# Designing a minibinder against a bacterial Roadblock/LAMTOR2 domain

A tryptophan on a helix is the most distinctive residue of this site, with a glycine beside it and an isoleucine and several basic side chains farther along. The target is a bacterial Roadblock/LAMTOR2 domain-containing protein.

Target sequence: MTEIQKILAEFTNIEGVHTACLVGRDGFLLDSLARAGIDSEMIGAIASSGFGSAESMGNQLGQGDLRMTMFEFANGPVMFAPVGEEAFLVIVADQETNLGWIRISIKKNSKKIQQVAAL

Starting binder: SLGPTIRVKVRIIDADGGVEDHLATARMVSNYDLLAELDDSGEELLVNLQQIDMEVDDDDLVINVRSPGQYRVVN

This is the structural model for those sequences.
Amino acid sequence: MTEIQKILAEFTNIEGVHTACLVGRDGFLLDSLARAGIDSEMIGAIASSGFGSAESMGNQLGQGDLRMTMFEFANGPVMFAPVGEEAFLVIVADQETNLGWIRISIKKNSKKIQQVAAL
Amino acid sequence: SLGPTIRVKVRIIDADGGVEDHLATARMVSNYDLLAELDDSGEELLVNLQQIDMEVDDDDLVINVRSPGQYRVVN
């Protein structure tokens, strides 16, 4: 496993979390641990558009910097969180996951991800 | 149901700007509620993570809460 993947494993080791991707804000996939059948590069391309729109919305509404976005889907949440100025995380989970624990884990690992990914 | 436990520092900021740090063992008891048991008093604080911010300071996960209002004593 790459050093980035070792950190991403801390997310996929959370109950219910099956996919974790580190994506450049330009949509380029930097690394991933994904469930079989998931196209991580396609996730990166799609997610970067959504992440950029969320950041722009916050800025346009005067809400400041984006801390995290969560989409509730029928089968579980998808969460985006910034990692420095050039990347963001995509976390995909089942409905049984604990969102608070994911939020804690993102906060604990954010600096380490930035360092390892040399962003 | 109950997630794992984690060691945190609970930083209580009072109305006068005074700061008290407490080592604690914490766990999630809902999607947004963290229950923290303080080492020094045994008090259990319920904190809604949507209403506060966390930071990492010197490898410690720090939960900043204002007193009163950003936590509830439940024990």
């Amino acid at each position: 496993m790459t050093e980035i993947q070792k950190i991403l494993a801390e997310f996929t080791n959370i109950e219910g979390v099956h996919t974790a991707c580190l994506v450049g804000r330009d949509g380029f996939l930097l690394d991933s641990l994904a469930r079989a059948g998931i196209d991580s590069e396609m996730i990166g391309a799609i997610a970067s558009s959504g992440f950029g729109s969320a950041e722009s919305m916050g800025n346009q509404l005067g809400q400041g910097d984006l801390r995290m976005t969560m989409f509730e889907f029928a089968n579980g949440p998808v969460m985006f969180a910034p990692v420095g100025e050039e990347a963001f995380l995509v976390i995909v989970a089942d409905q049984e996951t604990n969102l608070g624990w994911i939020r804690i884990s993102i906060k604990k690992n954010s600096k380490k991800i930035q360092q390892v990914a040399a962003l | 149901s109950l997630g794992p436990t984690i060691r945190v520092k609970v930083r209580i900021i009072d109305a006068d700007g005074g700061v008290e740090d407490h080592l604690a063992t914490a766990r999630m008891v809902s999607n947004y509620d963290l229950l923290a048991e303080l080492d020094d008093s045994g008090e259990e604080l319920l904190v809604n993570l949507q209403q506060i911010d966390m930071e990492v300071d010197d490898d410690d996960l720090v939960i900043n809460v204002r007193s009163p209002g950003q936590y509830r004593v439940v024990n």

Every structure and every change in binding described here is computed, and none is measured.

All substitutions are in the 75-residue binder. Higher residue numbers belong to the target, and its lower-numbered residues are flagged as such. Each trial alters the working design, the best so far, beginning with the starting binder.

## Trial 1

Problem: What follows from changing glutamate 55 to aspartate and leucine 61 to isoleucine, in strands 5 and 6?

Solution: Computed binding is essentially unchanged, and neither substitution is kept. Either acid only grazes Lys107. Ile61 retains the contact with Lys108 and adds Ile104, while Ile6 and Val56 also gain packing, all without evident benefit.

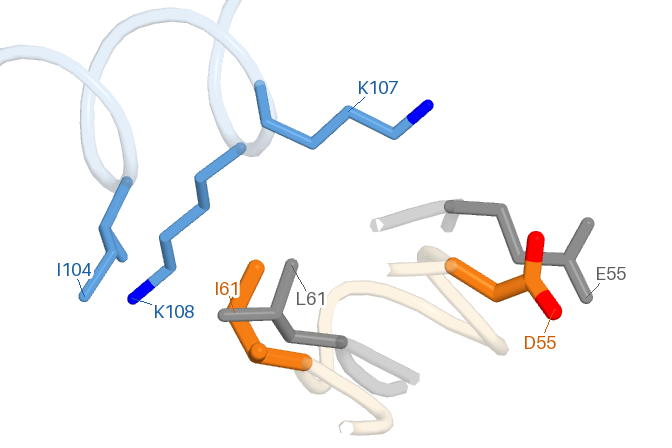
Leucine 61 to isoleucine and glutamate 55 to aspartate, old side chains gray and new orange, with target Ile104, Lys107 and Lys108 in blue. Each close-up shows one of several predicted models, with close polar atoms joined by dashes; the discussion ignores those that don't recur across predictions.

## Trial 2

Problem: How does leucine 34 to aspartate, in strand 3, fare?

Solution: Computed binding goes down sharply. Leu34 hardly reaches Ile104, yet the variant cannot be placed reliably on the target. A charge here may disturb the binder's own hydrophobic packing.

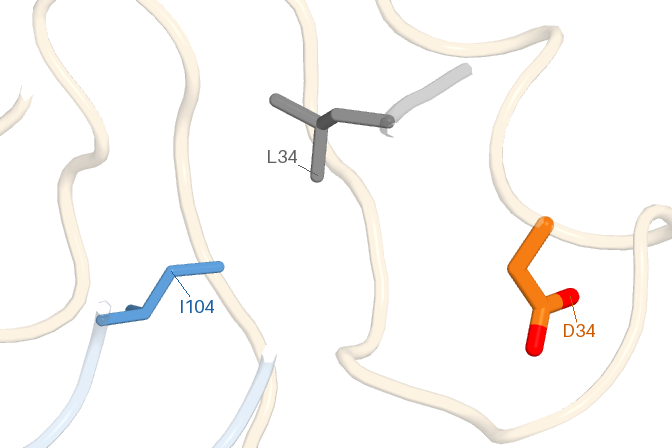
Leucine 34 to aspartate, overlaid on the earlier pose, with target Ile104.

## Trial 3

Problem: What does proline 4 to arginine do in the opening loop?

Solution: Computed binding goes up greatly, and Arg4 enters the working design. Both residues lie against Trp101, so the contacts alone do not explain the gain. Arginine may offer the aromatic ring a cation–π interaction, which proline cannot.

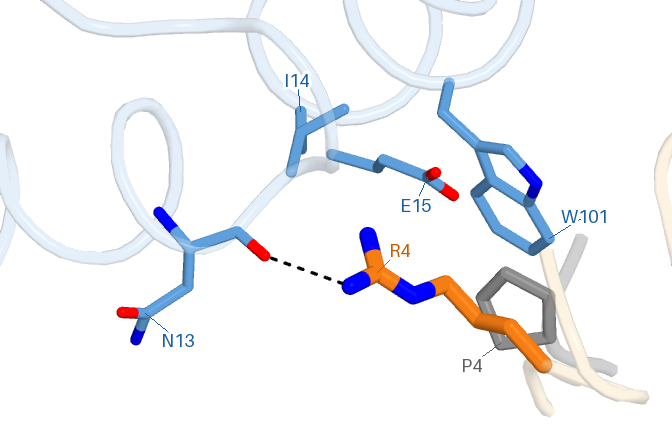
Proline 4 to arginine, with target Asn13, Ile14, Glu15 and Trp101.

## Trial 4

Problem: What is the effect of methionine 28 to tyrosine, in strand 2?

Solution: The calculation strongly disfavors it. Met28 nestles against Asn98, Gly100, Trp101 and Ile104, whereas tyrosine leaves the binder's placement uncertain. Flexible methionine probably fits the space over the glycine in a way a rigid ring cannot.

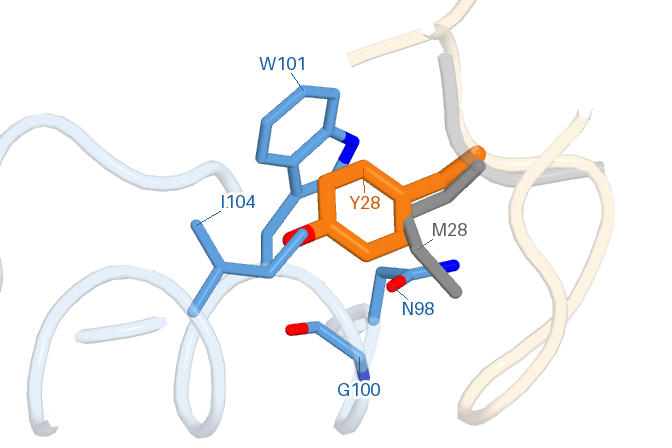
Methionine 28 to tyrosine, overlaid on the earlier pose, with target Asn98, Gly100, Trp101 and Ile104.

## Trial 5

Problem: What happens when isoleucine 6 to valine, in strand 1, accompanies leucine 34 to phenylalanine?

Solution: Computed binding goes down. Val6 still meets Trp101 and Phe34 now rests on Ile104, but Leu49 loses its contact with Arg103. The smaller valine or the bulkier ring could be responsible.

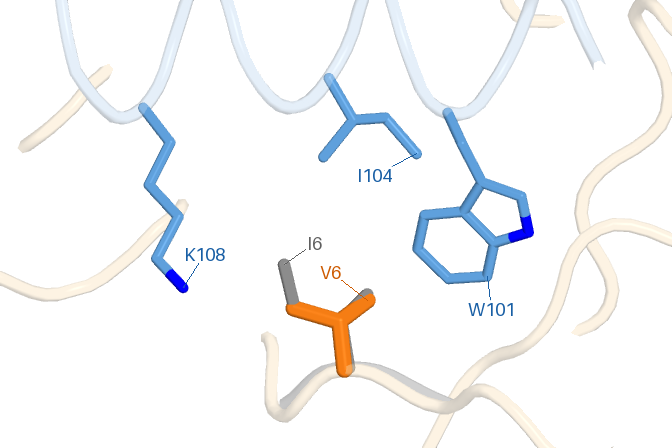
Isoleucine 6 to valine, with target Trp101, Ile104 and Lys108.

## Trial 6

Problem: How do two loop substitutions, arginine 4 to proline and asparagine 31 to aspartate, fare together?

Solution: The pair is disfavored by the calculation. Asp31 preserves asparagine's hydrogen bonds to the backbone of Leu99 and Gly100, and Pro4 still touches Trp101, but Leu49 and Met54 both lose Arg103. Given trial 3, removing arginine could account for the decline.

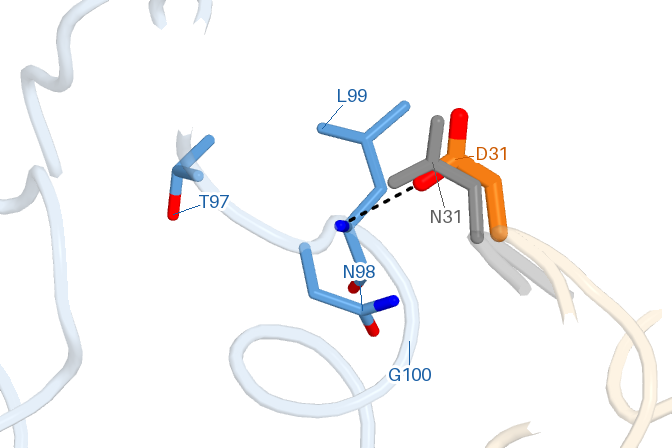
Asparagine 31 to aspartate, with target Thr97, Asn98, Leu99 and Gly100.

## Trial 7

Problem: What comes of arginine 27 to methionine, in strand 2?

Solution: Computed binding falls. Both side chains merely brush Trp101, so the contacts offer no explanation.

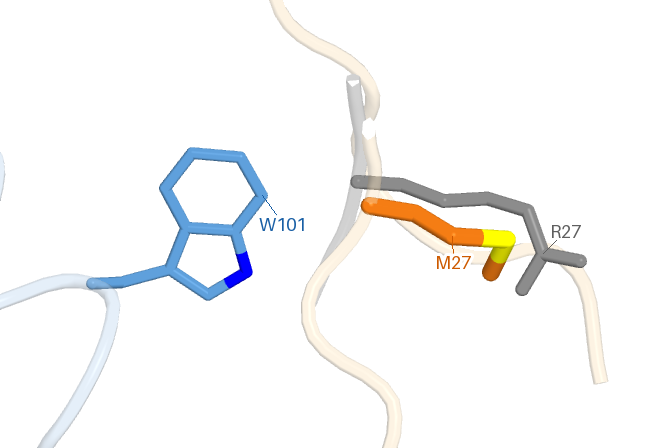
Arginine 27 to methionine, with target Trp101.

## Trial 8

Problem: How does the design respond to isoleucine 6 to tyrosine?

Solution: There is a large drop in computed binding. Ile6 sits against Trp101, while the variant has no dependable docked arrangement. The space beside the tryptophan may be too tight for another ring.

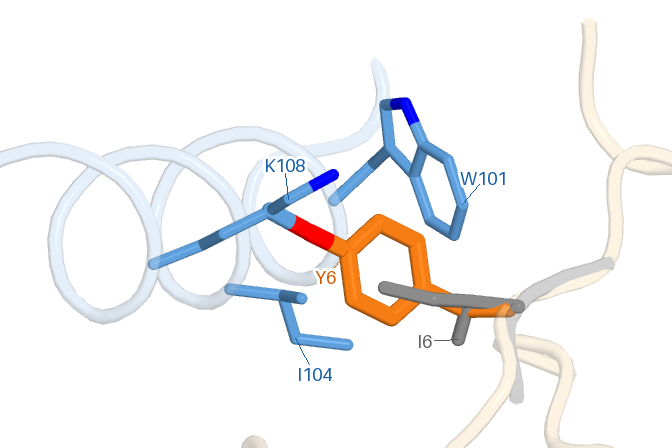
Isoleucine 6 to tyrosine, with target Trp101, Ile104 and Lys108.

## Trial 9

Problem: What about arginine 27 to valine together with methionine 28 to serine?

Solution: The calculation heavily disfavors the combination, and the complex becomes uncertain. Small, polar serine probably cannot replace methionine's packing around Gly100, though trial 7 suggests that losing the peripheral Arg27 could also contribute.

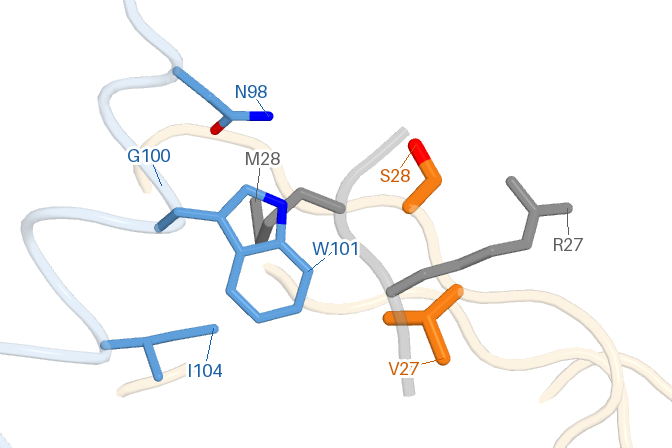
Methionine 28 to serine and arginine 27 to valine, with target Asn98, Gly100, Trp101 and Ile104.

## Trial 10

Problem: What results from the loop substitution tyrosine 32 to phenylalanine?

Solution: Removing the hydroxyl lowers computed binding. Either ring only skims Leu99 and Arg103, but Leu49 loses its packing against Arg103, so the effect may be indirect.

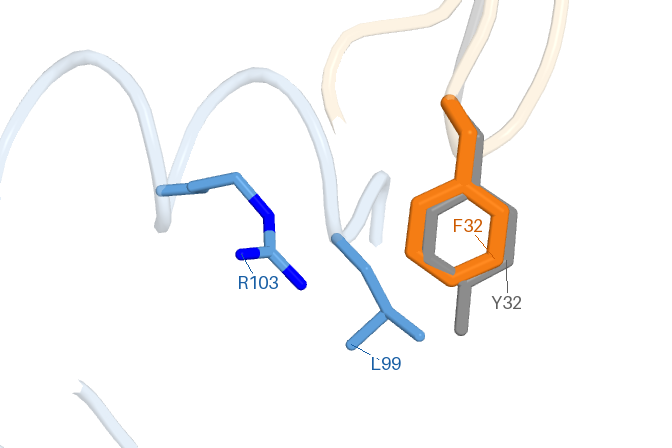
Tyrosine 32 to phenylalanine, with target Leu99 and Arg103.

## Trial 11

Problem: Where does asparagine 31 to isoleucine lead?

Solution: Computed binding goes down steeply, with no trustworthy placement of the binder. The Asn31 side chain lies against Leu99 and hydrogen-bonds to its backbone. Isoleucine cannot make that bond, a likely reason for the loss.

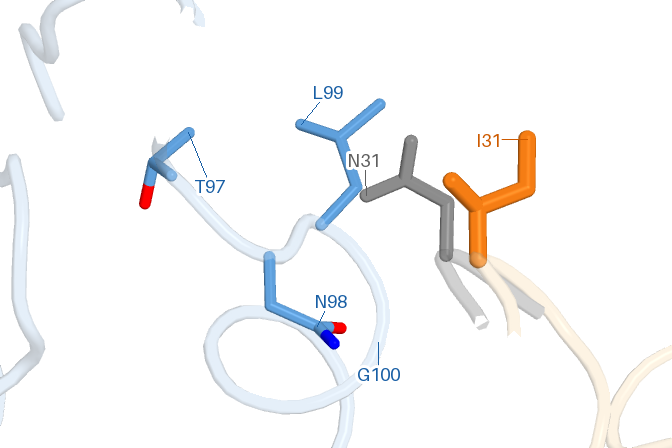
Asparagine 31 to isoleucine, with target Asn98, Leu99 and Gly100.

## Trial 12

Problem: What happens with leucine 49 to histidine, in a loop, plus methionine 54 to glutamine, in strand 5?

Solution: Together they are strongly disfavored by the calculation. Leu49 and Met54 cover Arg103 and Ile104, with Met54 also reaching Lys107, but the variant finds no convincing fit. Polar replacements probably suit the isoleucine and the hydrocarbon stems of the basic residues poorly, though neither substitution is tested alone.

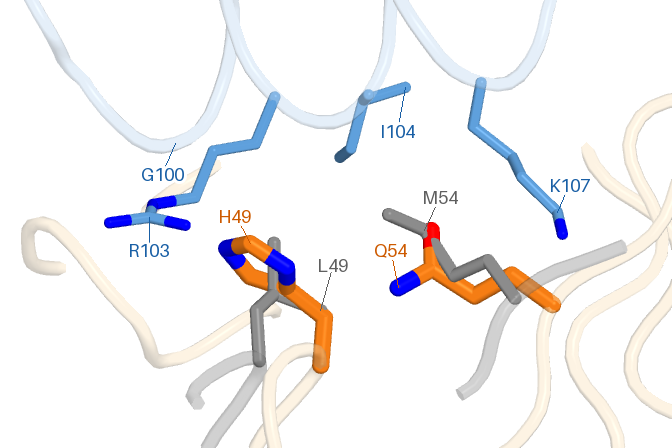
Methionine 54 to glutamine and leucine 49 to histidine, with target Arg103, Ile104 and Lys107.

## Trial 13

Problem: How does asparagine 31 to valine fare?

Solution: Computed binding drops far below that of the working design, and the docking is unreliable. Valine is smaller than isoleucine but equally unable to hydrogen-bond to the Leu99 backbone, suggesting that bulk alone is not the issue.

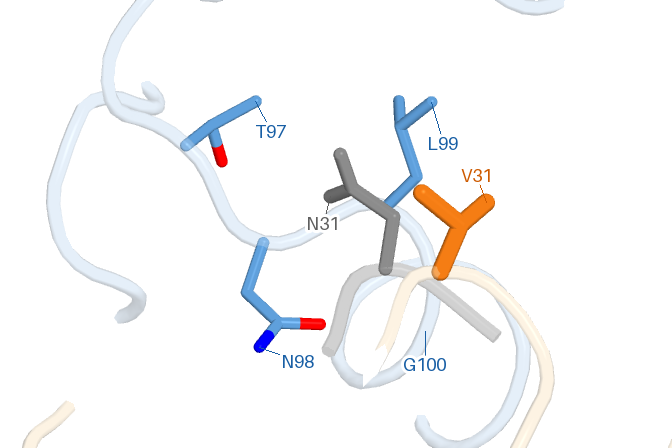
Asparagine 31 to valine, with target Asn98, Leu99 and Gly100.

## Trial 14

Problem: What if methionine 28 to tyrosine is paired with methionine 54 to isoleucine?

Solution: The calculation disfavors this by a wide margin. Both methionines touch Ile104, and without them no clear binding mode emerges. Tyr28 does similar damage alone, so the effect of Ile54 remains unknown.

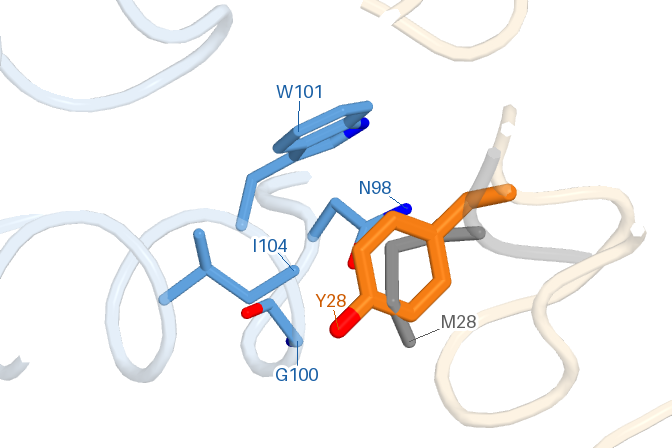
Methionine 28 to tyrosine, with target Asn98, Gly100, Trp101 and Ile104.

## Trial 15

Problem: What do serine 1 to phenylalanine, at the chain's tip, and isoleucine 6 to valine do together?

Solution: They bring computed binding down. Ser1 lightly touches the target's Glu15, whereas Phe1 finds no lasting partner, and Val6 stays on Trp101. Valine also appears in trial 5, which casts suspicion on it without isolating it.

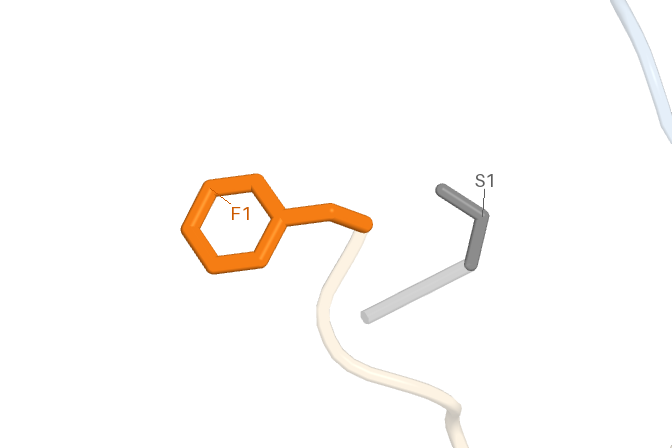
Serine 1 to phenylalanine, with the old binder overlaid on the new pose and no target residue near enough to draw.

## Trial 16

Problem: What is the result of methionine 54 to aspartate?

Solution: Computed binding plunges, and the binder's position is left in doubt. An acid might seem suited to Arg103 and Lys107, but short, charged aspartate probably cannot replace methionine's nonpolar packing across them and Ile104.

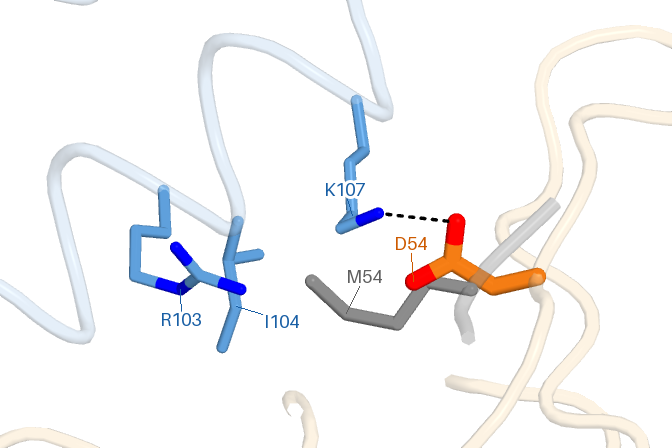
Methionine 54 to aspartate, with target Arg103, Ile104 and Lys107.

## Trial 17

Problem: How do arginine 4 to valine and leucine 49 to valine compare with the working design?

Solution: This pair is disfavored by the calculation. Val4 still touches Trp101 but carries no charge, and the shorter Val49 keeps Arg103 while losing Ile104. Either difference could matter.

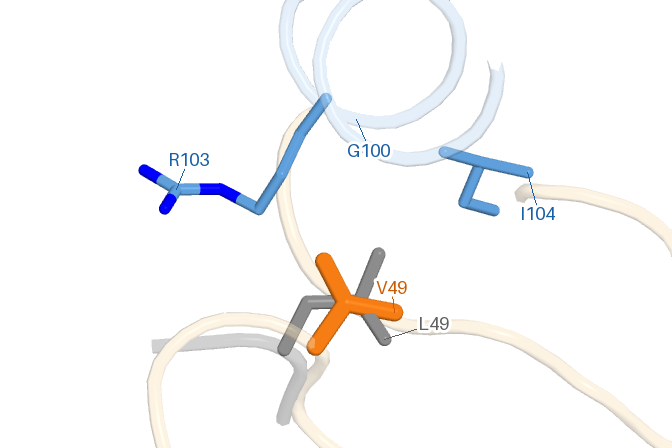
Leucine 49 to valine, with target Gly100, Arg103 and Ile104.

## Trial 18

Problem: What follows from arginine 4 to proline with asparagine 31 to arginine?

Solution: Computed binding goes down a long way, and no reliable complex is predicted. Trial 6 also has Pro4 yet stays docked with Asp31, suggesting that arginine fits poorly where a short polar side chain meets the Leu99 backbone.

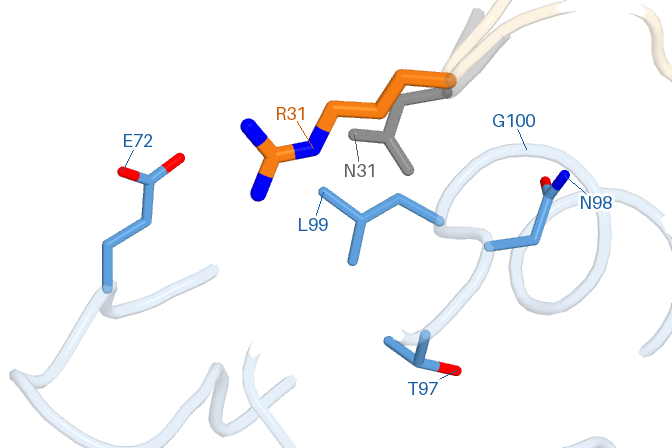
Asparagine 31 to arginine, with the target's Glu72, Asn98, Leu99 and Gly100.

## Trial 19

Problem: What happens with serine 1 to aspartate and glutamine 50 to glutamate, both in loops?

Solution: The calculation favors the pair, and both join the working design. Where Ser1 only grazes the target's Glu15, Asp1 hydrogen-bonds with it and rests against both it and Trp101, despite the nearby like charge. Glu50 forms a salt bridge with Arg103, whereas Gln50 has no consistent contact. Either substitution, or both, may supply the gain.

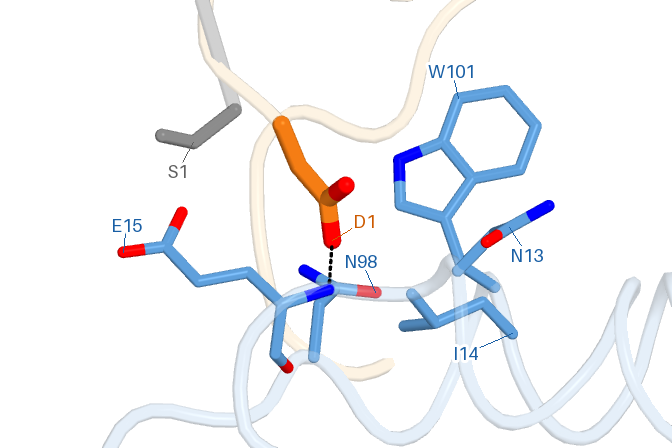
Serine 1 to aspartate, with the target's Ile14, Glu15, Asn98 and Trp101.

## What this target wants from a binder

The best design overall carries serine 1 to aspartate, proline 4 to arginine and glutamine 50 to glutamate. Its computed binding is far above the start's, and its interface is confidently predicted.

Final binder: DLGRTIRVKVRIIDADGGVEDHLATARMVSNYDLLAELDDSGEELLVNLEQIDMEVDDDDLVINVRSPGQYRVVN

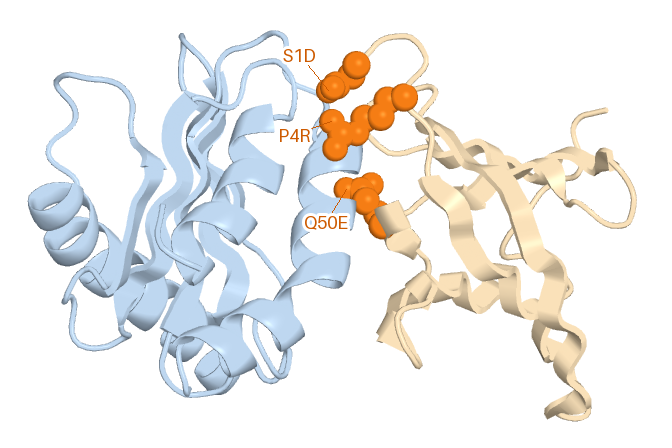
The final complex, with the target pale blue, the binder pale orange and the side chains that differ from the start as orange spheres.

The predictions favor a binder that surrounds Trp101 with arginine at position 4, isoleucine at 6 and methionine at 28, and covers Ile104 with the nonpolar Met28, Leu49 and Met54. They favor a short polar side chain at 31, such as asparagine, to hydrogen-bond to the Leu99 backbone, alongside main-chain bonds from positions 30 and 31 to Asn98 and Gly100. Acids at 1 and 50 are favored as a pair.

The predictions argue against tyrosine at 6 or 28, isoleucine, valine or arginine at 31, and aspartate at 34 or 54. They also favor keeping Arg27, Tyr32 and Leu34, even though these residues have little contact with the target.